# Side-chain swaps in a nanobody against a GreA/GreB domain protein

The target was a transcription elongation factor GreA/GreB C-terminal domain-containing protein from Burkholderiaceae.

Target sequence: MRKTIFLTRAHVERLNSLVVDQALPTHKRQSLREIIDQAIVCTHTSLPAKAITLHTPFLCIEAQHREHLLWRIVYPEDADYRQGKLSILSPAGMALFGLHEGQHVRVAVPESLNFLEITVEEVLEPERIH

Starting nanobody, numbered sequentially rather than by an antibody scheme: EVQLVESGGRLVRTGGSLRLSCAASGFTFSSYNMGWFRQAPGKEREVVAAIYPSGSVAWHADFVKGRFTISRDNAKNTVYLQMNSLKPEDTAVYYCAANPTGWITRRSQYEYWGQGTQVTVSS

All structures and effects on binding were computed, and none has been tested by experiment.

## V57F

Replacing Val57 in the nanobody's CDR2 with phenylalanine was predicted to be beneficial. Valine had rested against target Leu70 and Leu124, and the larger ring kept these contacts while also reaching target Leu59. Nearby, binder Trp59 gained a hydrogen bond to target His68. Fuller coverage of the hydrophobic leucine patch probably accounted for the gain, and this variant became the working design.

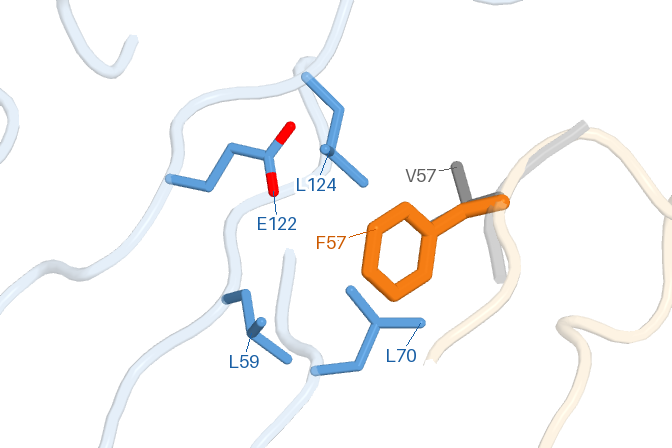
V57F beside target Leu59, Leu70, Glu122 and Leu124, with the old side chain in gray, the new one in orange and target residues in blue. The close-ups each come from a single predicted structure, whose polar contacts are dashed; the text goes by what most predictions agree on, which may be fewer bonds.

## P100E

Swapping Pro100 in CDR3 for glutamate was predicted to be neutral. Proline had only grazed target Arg82 and Gln83, whereas glutamate lay against Arg82 and formed a salt bridge with it. However, binder Glu111 lost its own bridge to that arginine. The contacts seemed to have been rearranged without net benefit, and the working design kept proline.

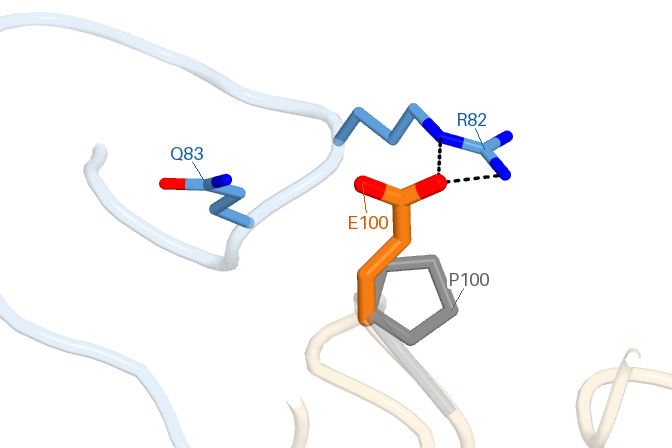
P100E with target Arg82 and Gln83.

## T105D

The design with aspartate in place of CDR3 Thr105 came out far behind in the prediction. Threonine had sat against target His68 and hydrogen-bonded to its backbone. The variant could not be placed reliably on the target, so its contacts were unknown. Aspartate lacks threonine's hydroxyl and methyl groups, which may have been needed for a close fit at His68. The swap was dropped.

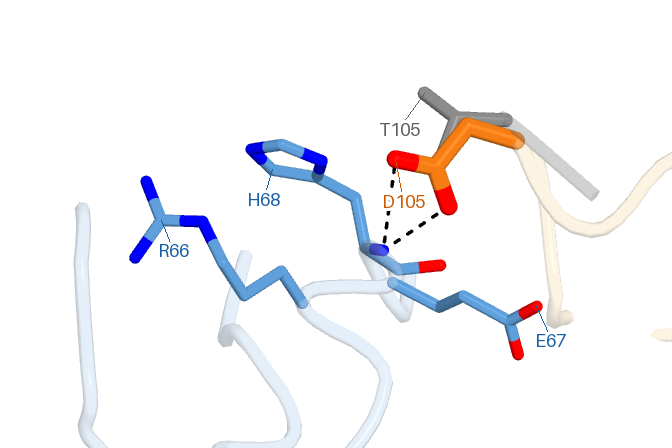
T105D with target Arg66, Glu67 and His68.

## S31F

Changing Ser31 in CDR1 to phenylalanine was computed to be strongly unfavorable. Serine had made no consistent contact with the target, and the variant gave no dependable model of the complex, so the contacts did not explain the result. The working design retained serine.

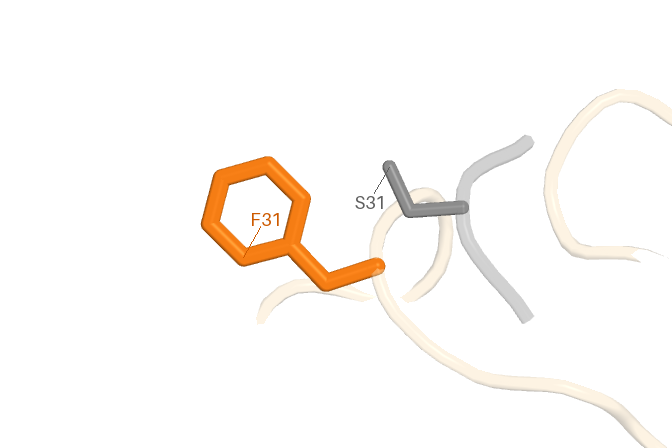
S31F, with no target residue near enough to be drawn.

## P100K

Lysine at binder position 100 came out about level with the working design in the prediction. It leaned against target Gln83, which proline had only brushed, and binder Ile104 gained contact with target Leu59. Meanwhile, the salt bridge between binder Glu111 and target Arg82 disappeared. Since opposite charges had fared alike, charge at position 100 appeared to matter little. The swap was not kept.

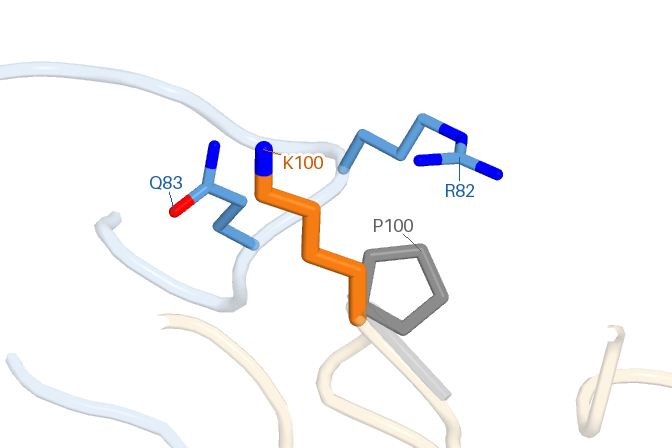
P100K with target Arg82 and Gln83.

## W103F

Exchanging CDR3 Trp103 for phenylalanine was predicted to be highly deleterious. Tryptophan had nestled among target Glu62, Glu67, Leu69 and Leu116 and formed a hydrogen bond to the target's Glu111. No trustworthy arrangement emerged for the variant. Phenylalanine is aromatic but smaller and has no ring NH, so it probably could not reproduce the indole's combination of broad packing and polar contact. Tryptophan stayed.

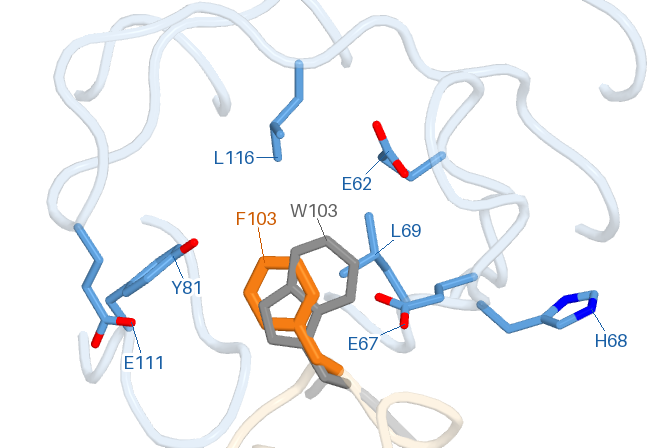
W103F among target residues including Glu62, Glu67, Leu69, Glu111 and Leu116.

## P100D

Aspartate in place of binder Pro100 was computed to be neutral. Where proline had made only glancing contact, aspartate formed a salt bridge with target Arg82, and binder Gly102 gained a backbone hydrogen bond to the same residue. Once again, binder Glu111 lost its bridge to Arg82. Every replacement for proline thus appeared to trade one set of contacts for another of similar worth, and the working design was unchanged.

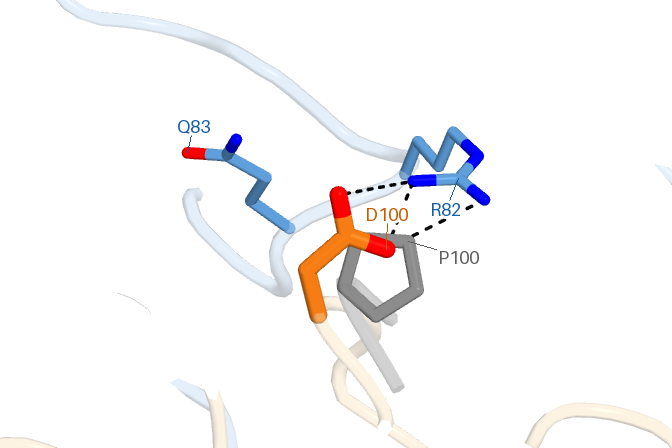
P100D with target Arg82 and Gln83.

## W103R

Putting arginine at binder position 103 left the design far behind in the prediction. A positive charge might have seemed suited to target Glu62, Glu67 and Glu111, but tryptophan had also contacted target Leu69 and Leu116. The variant's position on the target was too uncertain to interpret. A broad, rigid ring presumably suited this site better than a flexible charged chain, and the swap was set aside.

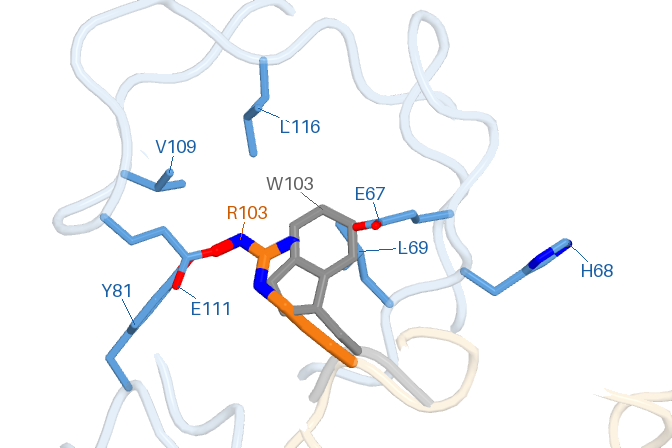
W103R among target residues including Glu67, Leu69, Tyr81, Glu111 and Leu116.

## R106Y

The swap of CDR3 Arg106 to tyrosine was computed to be strongly unfavorable. Arginine had lain alongside target Glu67 and formed a salt bridge with it, while the tyrosine design yielded no reliable complex. The bulky ring may have been hard to accommodate, although this design alone could not separate the cost of adding a ring from that of removing a charge. Arginine was retained.

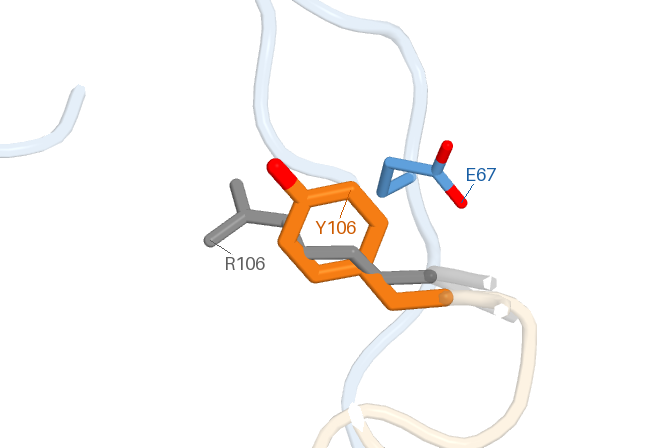
R106Y with target Glu67.

## E111I

Replacing the binder's own Glu111, in CDR3, with isoleucine was predicted to be highly deleterious. Glutamate had formed a salt bridge with target Arg82, and the variant could not be modeled on the target with confidence. Loss of the bridge was an incomplete explanation, because the swaps at position 100 had also broken it at no apparent cost. A branched hydrophobic residue may instead have disturbed the CDR3 loop. The swap was discarded.

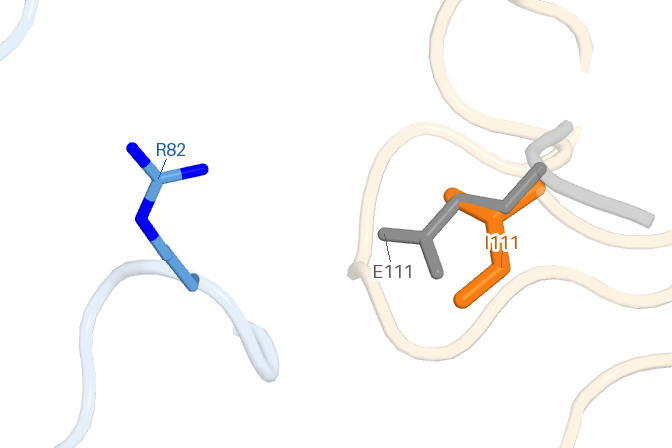
Binder swap E111I with target Arg82.

## T105N

With asparagine replacing binder Thr105, the design came out far behind in the prediction. No credible placement showed what became of threonine's packing and backbone hydrogen bond at target His68. Uncharged asparagine had fared as poorly as aspartate, which suggested that threonine's shape and hydroxyl position mattered more than the absence of a charge. The working design still carried only V57F.

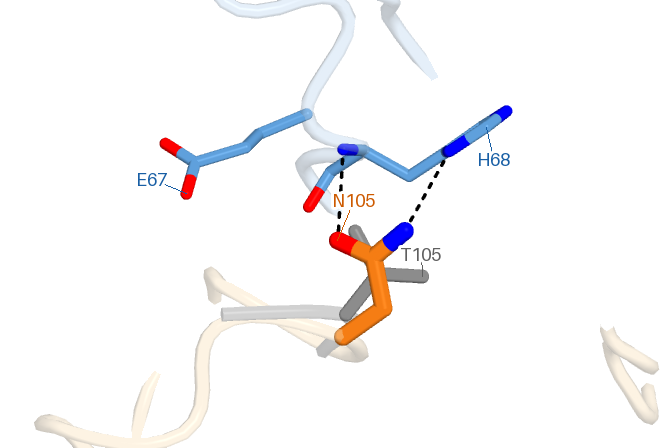
T105N with target Glu67 and His68.

## G102A

Changing CDR3 Gly102 to alanine was computed to be favorable. Glycine had formed a main-chain hydrogen bond with the backbone of target Leu70. Alanine preserved it and added another to the backbone of target Arg82. A methyl group cannot make such bonds itself, but it restricts the backbone and may have favored a loop shape suited to both partners. The working design became V57F+G102A.

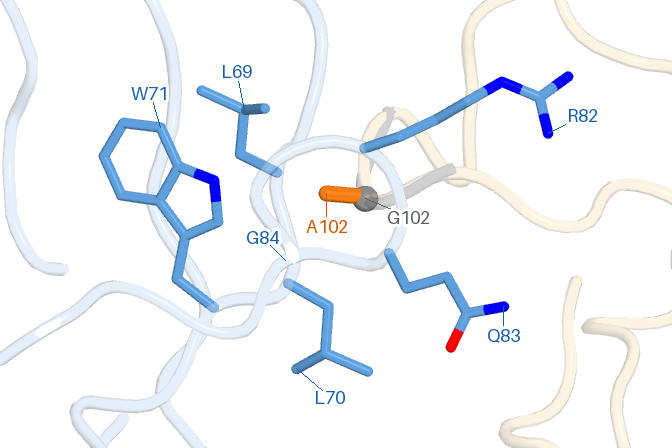
G102A with target Leu69, Leu70, Trp71, Arg82, Gln83 and Gly84.

## R106A

Trimming binder Arg106 to alanine was predicted to be neutral. The salt bridge to target Glu67 was lost, but alanine still touched that residue and hydrogen-bonded to it through its own backbone. Binder Thr105 also gained a hydrogen bond to target Glu67 while losing one to target His68. The positive charge therefore seemed dispensable, which pointed to tyrosine's ring as the likelier problem in R106Y. With no advantage predicted, the swap was not carried forward.

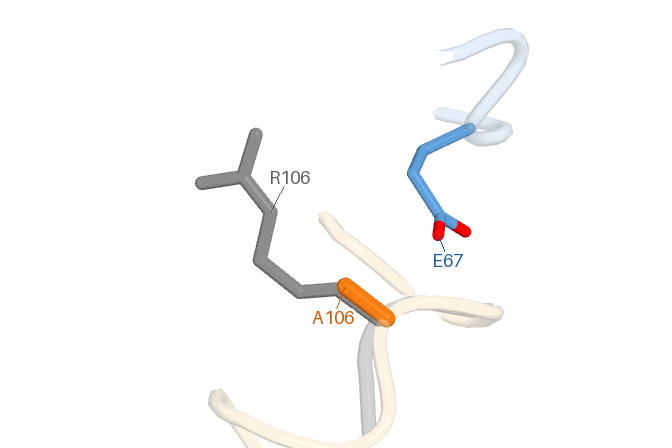
R106A with target Glu67.

## Y52R

The design with arginine in place of CDR2 Tyr52 came out ahead in the prediction. Tyrosine had contacted target Leu70 and hydrogen-bonded to target Arg72. Arginine kept the Leu70 contact, extended to target Pro57 and Glu127, and formed a salt bridge with Glu127. These gains apparently outweighed both the lost hydrogen bond and the nearby positive charge of Arg72. The working design became Y52R+V57F+G102A.

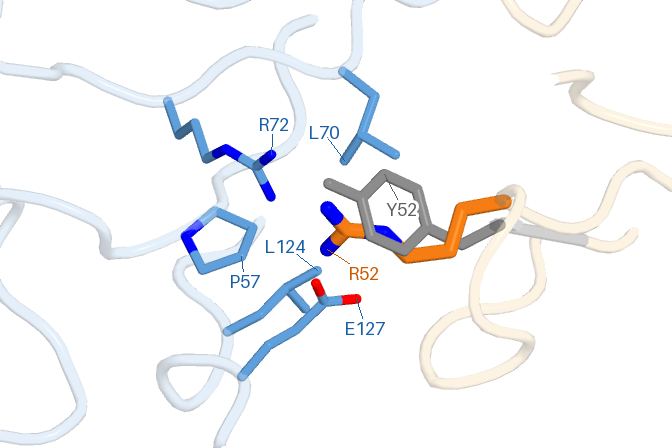
Y52R with target Pro57, Leu70, Arg72, Leu124 and Glu127.

## W103H

Histidine in place of binder Trp103 was predicted to be strongly deleterious. It kept the hydrogen bond to target Glu111 and the contact with target Leu69, but no longer reached target Glu62, Glu67 or Leu116. Binder Thr105 also lost a hydrogen bond to target His68. Together with the phenylalanine and arginine designs, this suggested that neither aromaticity nor a hydrogen-bond donor sufficed without the full surface of the indole. Tryptophan was kept.

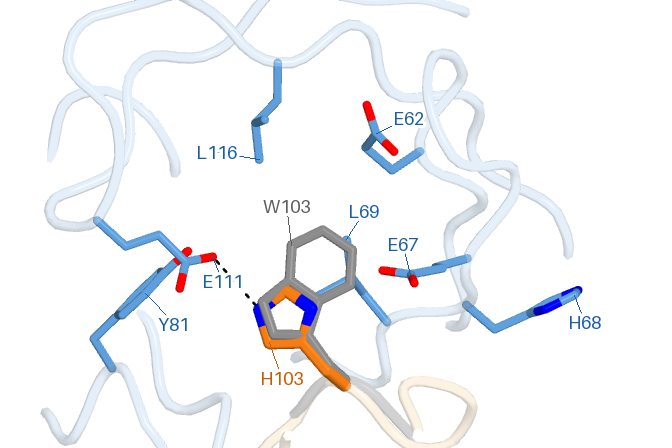
W103H among target residues including Glu62, Glu67, Leu69, Glu111 and Leu116.

## Y52R+V57F+G102A

The best design overall combined Y52R+V57F+G102A. It came out far ahead of the starting nanobody in the prediction, and its interface was modeled with moderate confidence.

Final sequence: EVQLVESGGRLVRTGGSLRLSCAASGFTFSSYNMGWFRQAPGKEREVVAAIRPSGSFAWHADFVKGRFTISRDNAKNTVYLQMNSLKPEDTAVYYCAANPTAWITRRSQYEYWGQGTQVTVSS

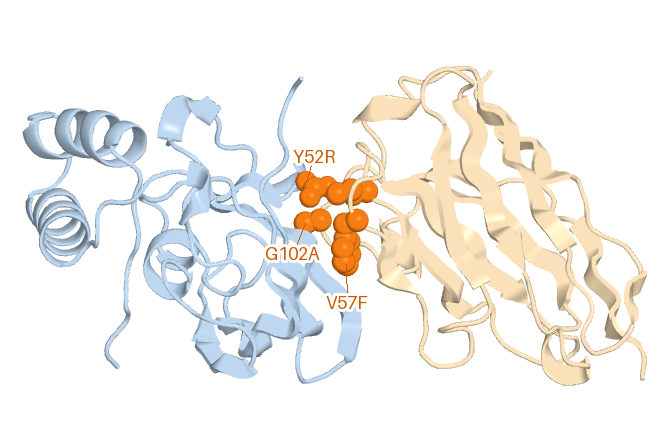
The whole complex, with the target in pale blue, the binder in pale orange and the side chains of Y52R+V57F+G102A as orange spheres.

## What the predictions favored

In CDR2, the predictions favored a large hydrophobic side chain, phenylalanine, at position 57 to cover target Leu59, Leu70 and Leu124. They also favored arginine at position 52 to pair with target Glu127, which binder Ser54 and Ser56 engaged through hydrogen bonds.

In CDR3, binder Ala102 and Ile104 made backbone hydrogen bonds to the target strand at Leu70 and His68, with alanine preferred over glycine at 102. Tryptophan at 103 supplied broad packing and a hydrogen bond, and threonine at 105 provided a compact polar fit against target His68. Every replacement tried for either was predicted to be strongly deleterious.

The predictions also argued against phenylalanine at binder position 31, tyrosine at 106 and isoleucine in place of glutamate at 111. Position 100 tolerated either charge, and position 106 tolerated alanine. A new salt bridge was thus no guarantee of progress: the favored swaps extended contact with the target while preserving the interactions around its His68 and Leu70.